Student: Which surface of the target does this antibody Fv cover?

Tutor: A mostly helical face of the UPF0342 protein GK0640 from Geobacillus kaustophilus, where hydrophobic side chains lie among glutamines and charged residues. All structures and binding effects here are predictions, not measurements.

Student: The target sequence is: MSEPLHALAKQLEQAIRASEPFQQLKRAYEDVRRDETAYRMFANVRDIQLQLHEKQMRGAAILPDEIEQAQKAMALAQQNEKLARLMALEQQMSMTIAEVQQIAMKPLEELHRSFMEGR

The starting binder is: VH: QVQLVQSGAEVKKPGASVKVSCKASGYTIATYAMNWMRQAPGQGLEWMGWIGRVVDHIKYADKFQGRVTFTLDTSISTAYMELSRLRSDDTAVYYCARNSWGVAAPDYWGQGTLVTVSS VL: DVVMTQSPLSLPVTLGQPASISCRSSQSLLDSKGNTGLHWYLQKPGQSPQLLIYKVSNRLSGVPDRFSGSGSGTDFTLKISRVEAEDVGVYYCMQNLHVPYTFGQGTKLEIK

Modelled complex:
Amino acid sequence: MSEPLHALAKQLEQAIRASEPFQQLKRAYEDVRRDETAYRMFANVRDIQLQLHEKQMRGAAILPDEIEQAQKAMALAQQNEKLARLMALEQQMSMTIAEVQQIAMKPLEELHRSFMEGR
Amino acid sequence: QVQLVQSGAEVKKPGASVKVSCKASGYTIATYAMNWMRQAPGQGLEWMGWIGRVVDHIKYADKFQGRVTFTLDTSISTAYMELSRLRSDDTAVYYCARNSWGVAAPDYWGQGTLVTVSS
Amino acid sequence: DVVMTQSPLSLPVTLGQPASISCRSSQSLLDSKGNTGLHWYLQKPGQSPQLLIYKVSNRLSGVPDRFSGSGSGTDFTLKISRVEAEDVGVYYCMQNLHVPYTFGQGTKLEIK
Repeated sequence: MSEPLHALAKQLEQAIRASEPFQQLKRAYEDVRRDETAYRMFANVRDIQLQLHEKQMRGAAILPDEIEQAQKAMALAQQNEKLARLMALEQQMSMTIAEVQQIAMKPLEELHRSFMEGR
Repeated sequence: QVQLVQSGAEVKKPGASVKVSCKASGYTIATYAMNWMRQAPGQGLEWMGWIGRVVDHIKYADKFQGRVTFTLDTSISTAYMELSRLRSDDTAVYYCARNSWGVAAPDYWGQGTLVTVSS
Repeated sequence: DVVMTQSPLSLPVTLGQPASISCRSSQSLLDSKGNTGLHWYLQKPGQSPQLLIYKVSNRLSGVPDRFSGSGSGTDFTLKISRVEAEDVGVYYCMQNLHVPYTFGQGTKLEIK
């Protein structure tokens, strides 16, 4: 990574840490940690997520019943108010990160578009 | 009751991008994988991929890899599909569809969004 | 990609008579856990597709019992015991075991 890009990436990390969405997410984690029932349900969802992530990383197909298991676990977790709040805040943060990635990819997408339109 | 409402029809030129929205009600949007399909006029159905929140997992059909982006905004219960570098053969009705609770297959479908790509 | 082949592509039927639609996959749809990733959809005229039968033979809640599914491995059948006017539309089989998920070409059922 070039030196100027690295410095900007460090500034982005700092901005994320200071942001209201991140601070809300941090507090939501603390709330779940204090509640044994919520914590155990959270751990189960995380274990399923990790297993599916590892399969994706090695290029293995995620089976339909694995998706079904994950959906059922998530639906059960949504019935817990603390977990529902935590998962909503995680999704908001994930969306923010995806937007940052999309912005960073824009120069490459524009090059491809210009090449195809010049044809 | 689960309901998916999509954005209106769009007309685009080749090389442009389109972003179709899919607003969910009656459930928490991140709980189930959201599929995207399309159907060219007078043709059959083609699966484009899905986005799942349980694992922060996104799967794109290889045919669309590099041209399509799925996102979720949980704060407004809306899924998005953006398709770039449009071609005339991308003319189709685009559907969002949530998986069933009991099966990892599309069950609840949006009304469809016609995207027309013409010079 | 798994090719899903439906037969027939056009199916005119007299009201009250049975109908049968065949779907064949280019690869087995049986997974390592004994489940079969084959599903049936109906797209009525002017409407979005709707799931009818999942995992070969399971009717979705609200689907009439005149619809039944059967088959295994690579060969599957959807049967309608007595066709009604509301059954008109295009029927698709769909597999979700292999990525990308794929649909058959569709079978247009219409009343003679």

Numbering is sequential along each chain, with VH or VL marking binder residues. What happens when round one changes VL asparagine 96 to tryptophan?

Tutor: The asparagine, in CDR-L3, rests against target Pro64. Predicted affinity falls, so the start remains the parent sequence, the best design so far. No reliable pose emerges, though the bulky indole may simply lack room.

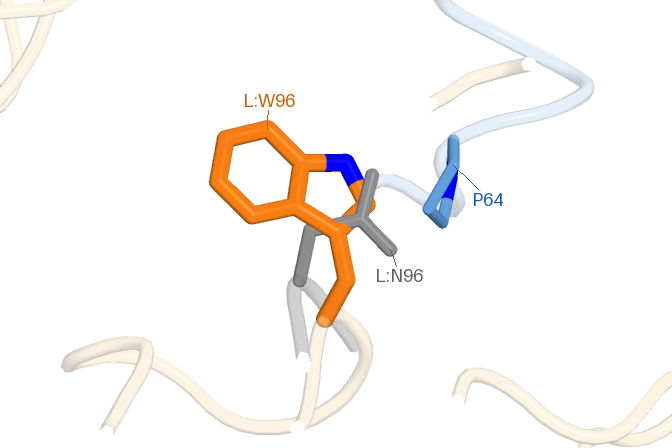
VL asparagine 96 to tryptophan near target Pro64, with the old side chain gray, the new one orange and target residues blue. These views use one predicted model apiece and draw its polar contacts as dashes; the text goes by what most predictions agree on, which may be fewer bonds.

Student: What about VH threonine 28 to asparagine with VH alanine 104 to isoleucine?

Tutor: The CDR-H1 threonine touches target Gln78. The CDR-H3 alanine nestles against target Pro64 and Ile67, its backbone hydrogen bonding to Glu68. The pair lowers predicted affinity and is dropped. Crowding by the isoleucine is plausible, but there is no dependable structure, and either mutation could be responsible.

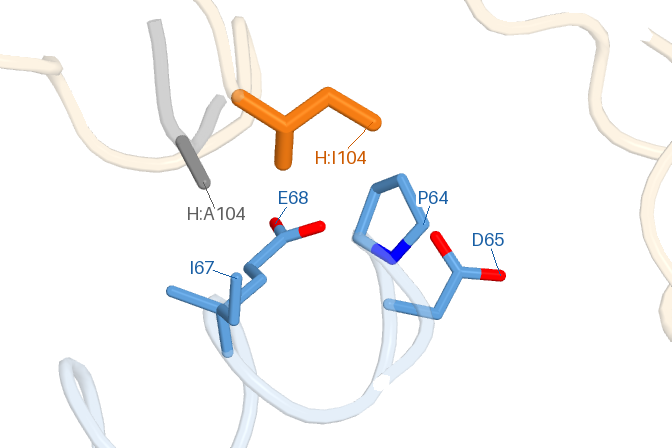
VH alanine 104 to isoleucine, with target Pro64, Asp65, Ile67 and Glu68.

Student: And VH alanine 33 to proline with VH arginine 53 to lysine?

Tutor: The alanine's backbone, in CDR-H1, hydrogen bonds to target Gln71. The CDR-H2 arginine forms a salt bridge with target Glu90 and hydrogen bonds to Gln91 and the Met87 backbone. Predicted affinity falls, and the parent sequence stands. The pose is uncertain, but proline lacks an amide hydrogen and might disrupt the bond to target Gln71.

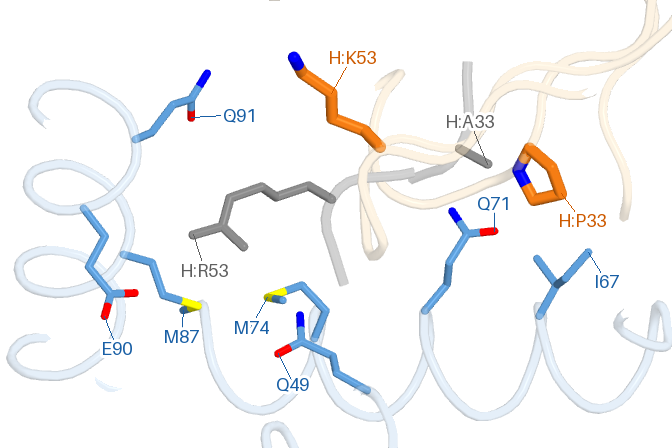
VH alanine 33 to proline and arginine 53 to lysine, with target Gln71, Met87, Glu90 and Gln91.

Student: Round four changes VH threonine 31 and VH serine 100, both to leucine. What follows?

Tutor: The threonine lies against target Met74 and Ala75, while the CDR-H3 serine's backbone bonds to target Gln71. Again predicted affinity falls, so neither is kept. With no trustworthy pose, contacts cannot explain why.

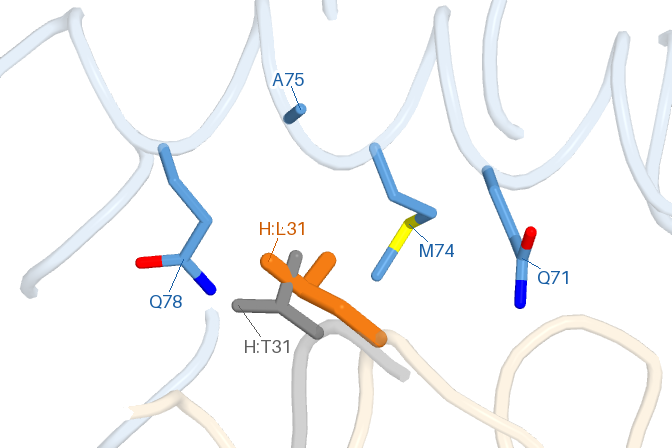
VH threonine 31 to leucine, with target Gln71, Met74, Ala75 and Gln78.

Student: How about VH glycine 52 to phenylalanine with VH tryptophan 101 to leucine?

Tutor: The CDR-H2 glycine has no steady contact, and the CDR-H3 tryptophan leans on target Lys72. Predicted affinity rises sharply, and both mutations enter the parent sequence. VH Phe52 covers target Ile67, Ala70 and Gln71, while VH Leu101 still touches target Lys72 and adds a backbone bond to Gln71. Filling empty space probably helps, even though VH His57 loses its hydrogen bond to target Gln56, but neither mutation can be credited alone.

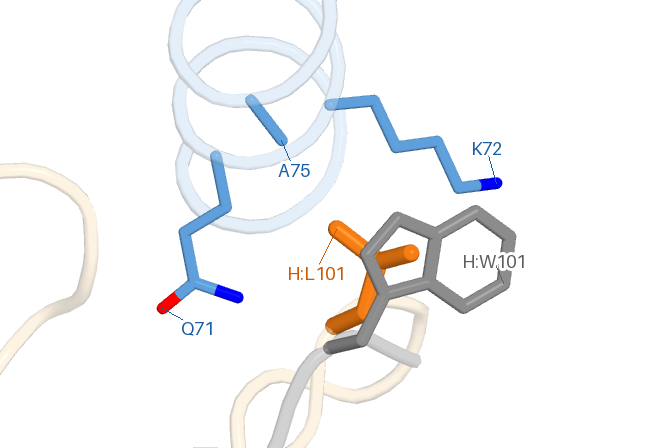
VH tryptophan 101 to leucine, with target Gln71, Lys72 and Ala75.

Student: What comes of VH serine 100 to leucine with VH alanine 104 to tryptophan?

Tutor: The serine's backbone bonds to target Gln71, and the alanine fits against target Pro64, Ile67 and Glu68. Here predicted affinity falls steeply, and the pair is discarded. The tryptophan lies on target Pro64 and Asp65 without the alanine's backbone bond, and the leucine only grazes Glu68. VH Asn99 and Leu101 lose their hydrogen bonds to target Gln71, suggesting that the added bulk displaces the loop.

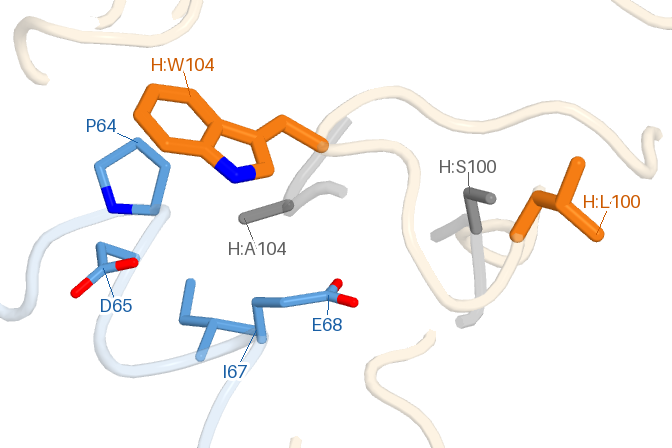
VH serine 100 to leucine and alanine 104 to tryptophan, with target Pro64, Asp65, Ile67 and Glu68.

Student: And VH valine 54 to methionine with VH histidine 57 to glutamine?

Tutor: Both sit in CDR-H2. The valine touches target Met74 and bonds through its backbone to Gln49; the histidine meets target Gln56 and Ile62. Predicted affinity rises, and both carry forward. The methionine keeps the valine's contacts and reaches target Met87, the glutamine hydrogen bonds to target Gln56, and VH Phe52 gains target Met74. Fuller hydrophobic packing and the new bond may both contribute.

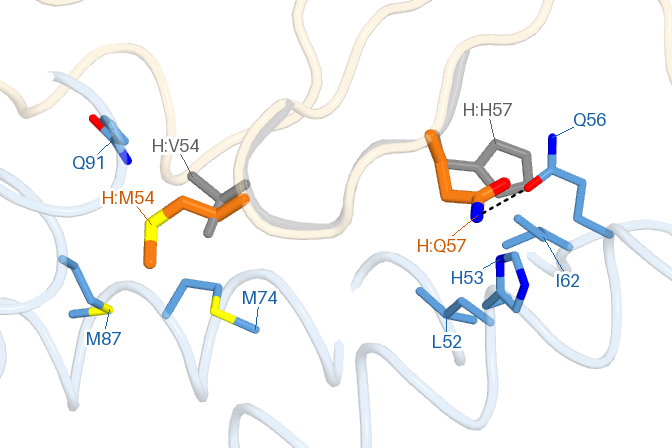
VH valine 54 to methionine and histidine 57 to glutamine, with target Gln56, Ile62, Met74 and Met87.

Student: Round eight takes VH tryptophan 50 to valine and VH alanine 104 to arginine. How does it fare?

Tutor: The CDR-H2 tryptophan presses on target Ile67, which the alanine also touches, along with Pro64 and Glu68. A large fall in predicted affinity leaves the parent sequence in place. No convincing pose results. Valine may uncover target Ile67, and arginine may be too large despite the acidic residues nearby.

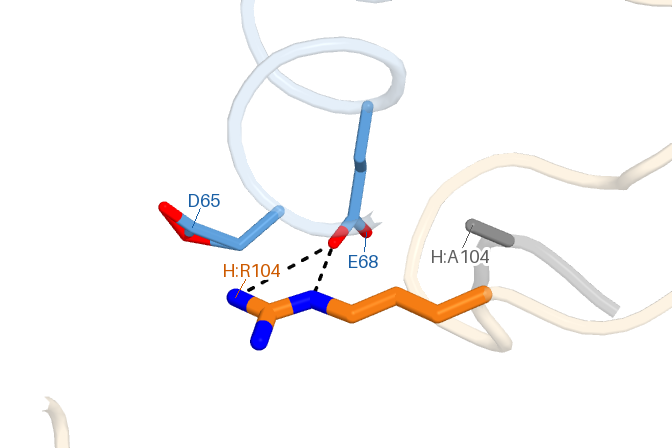
VH alanine 104 to arginine near target Asp65 and Glu68, with the old binder laid onto the new pose.

Student: What does VH glutamine 57 to isoleucine do by itself?

Tutor: The glutamine contacts target Gln56 and Ile62, hydrogen bonding to the former. Predicted affinity rises slightly, and the isoleucine joins the parent sequence. It gives up the bond, keeps both neighbors and adds target Leu52. Hydrophobic contact seems to repay the lost bond with a little to spare.

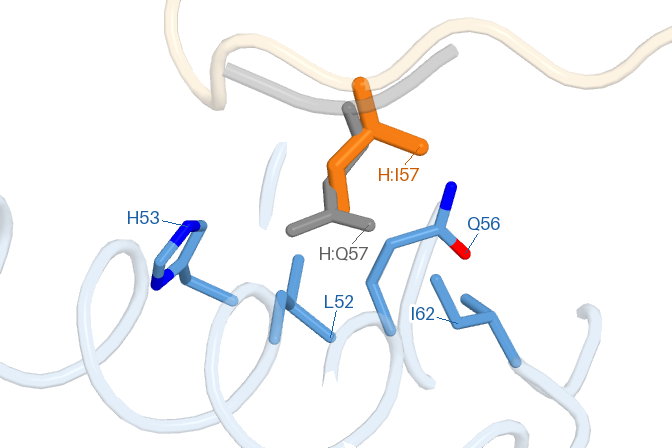
VH glutamine 57 to isoleucine, with target Leu52, His53, Gln56 and Ile62.

Student: And VH tyrosine 32 to leucine with VL leucine 97 to isoleucine?

Tutor: The CDR-H1 tyrosine rests on target Gln71, and the CDR-L3 leucine only brushes target Pro64. Predicted affinity holds about level, so neither is adopted. VH Leu32 still meets target Gln71, and VL Ile97 settles against target Pro64, so the swaps probably offer much the same packing.

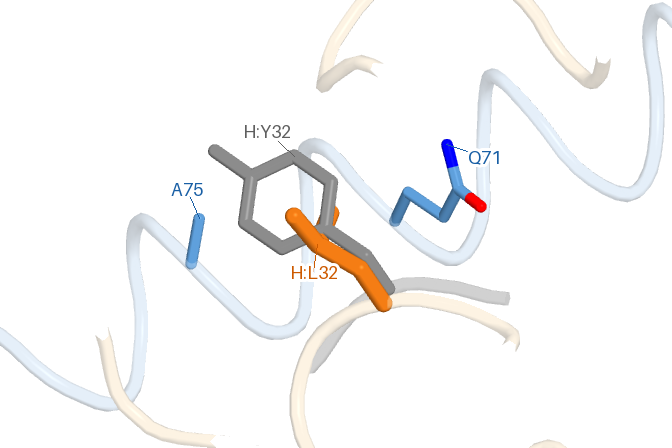
VH tyrosine 32 to leucine, with target Gln71 and Ala75.

Student: What about VH methionine 54 to isoleucine?

Tutor: The methionine spans target Met74 and Met87, with a backbone bond to Gln49. There is little change in predicted affinity, and methionine stays. Isoleucine preserves those contacts while others shift nearby, which suggests that either hydrophobic side chain serves.

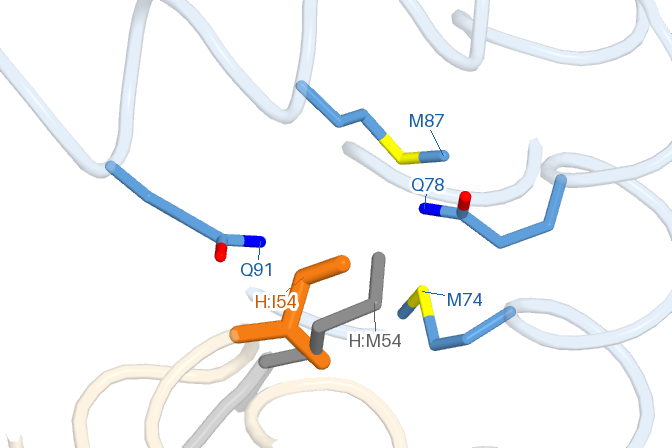
VH methionine 54 to isoleucine, with target Met74, Gln78, Met87 and Gln91.

Student: And VH arginine 53 to tyrosine?

Tutor: In this parent sequence the arginine merely skims target Gln91, Ser94 and Met95. Predicted affinity is essentially unchanged, so arginine remains. Tyrosine does lie against target Gln91, but this position apparently contributes little in the present setting.

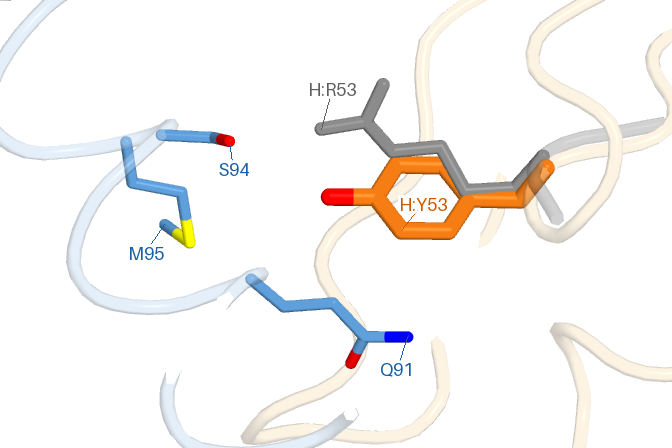
VH arginine 53 to tyrosine, with target Gln91, Ser94 and Met95.

Student: What happens with VH methionine 54 to valine and VH alanine 104 to proline?

Tutor: The methionine touches target Met74 and Met87; the alanine sits against target Pro64, Ile67 and Glu68. Predicted affinity falls, and both are set aside. Valine no longer reaches target Met87, and proline, making only faint contact, loses the backbone bond to target Glu68. Either loss could account for the result.

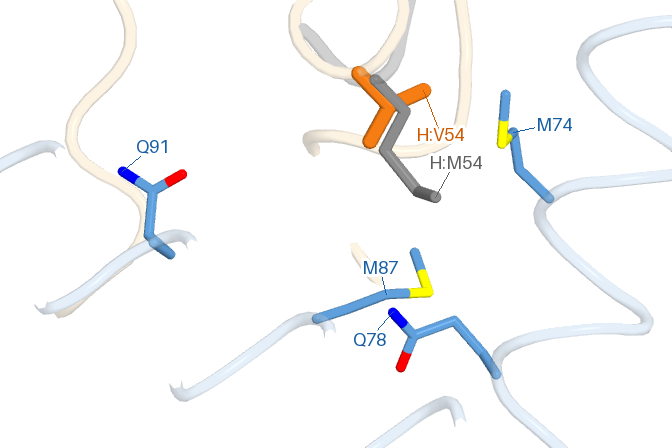
VH methionine 54 to valine, with target Met74, Gln78, Met87 and Gln91.

Student: How about VH threonine 31 to tyrosine with VH glycine 102 to asparagine?

Tutor: The threonine now contacts target Met74 and Gln78, while the CDR-H3 glycine hardly reaches target Glu68 and Lys72. Predicted affinity stays about the same, and the parent sequence is retained. The tyrosine adds target Met87 and the asparagine meets Lys72, but VH Met54 loses target Met87 and VH Phe52 loses target Met74. Gains and losses may cancel.

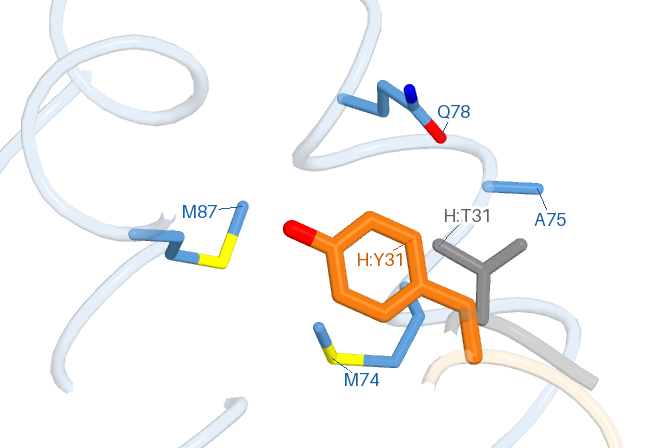
VH threonine 31 to tyrosine, with target Met74, Ala75, Gln78 and Met87.

Student: Which design is best overall?

Tutor: The one from round nine, carrying VH Phe52, Met54, Ile57 and Leu101. Its predicted affinity is far above the start's, and its interface is modelled with moderate confidence. Its sequence is: VH: QVQLVQSGAEVKKPGASVKVSCKASGYTIATYAMNWMRQAPGQGLEWMGWIFRMVDIIKYADKFQGRVTFTLDTSISTAYMELSRLRSDDTAVYYCARNSLGVAAPDYWGQGTLVTVSS VL: DVVMTQSPLSLPVTLGQPASISCRSSQSLLDSKGNTGLHWYLQKPGQSPQLLIYKVSNRLSGVPDRFSGSGSGTDFTLKISRVEAEDVGVYYCMQNLHVPYTFGQGTKLEIK

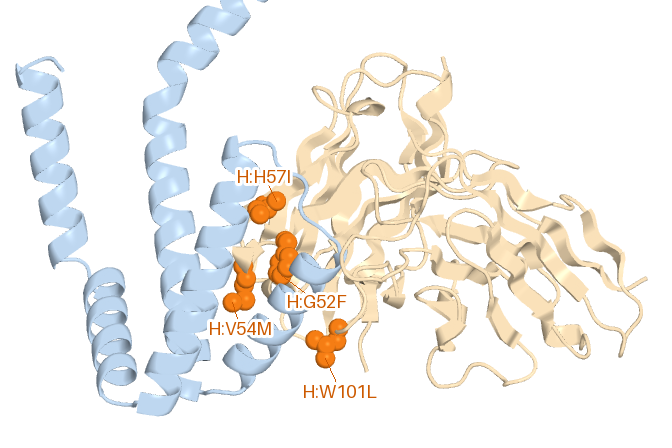
The whole final complex, with the target pale blue, the binder pale orange and side chains that differ from the start as orange spheres.

Student: So what does this target want from a binder?

Tutor: The predictions favor a hydrophobic CDR-H2: an aromatic ring at VH 52 over target Ile67, Ala70 and Met74, methionine or isoleucine at VH 54 reaching target Met87, and, narrowly, isoleucine at VH 57 beside target Leu52.

They also favor surrounding target Gln71 with hydrogen bonds from VH Asn99 and the backbones of VH Ala33, Ser100 and Leu101. A small VH Ala104 fits beside target Pro64, and VL Lys33 and Lys55, though never varied, pair with target Asp65 and Glu68.

The predictions discourage tryptophan at VL 96. On the weaker evidence of paired mutations, they also argue against bulk at VH 100 or 104, proline at VH 33 or 104, and shrinking VH Trp50.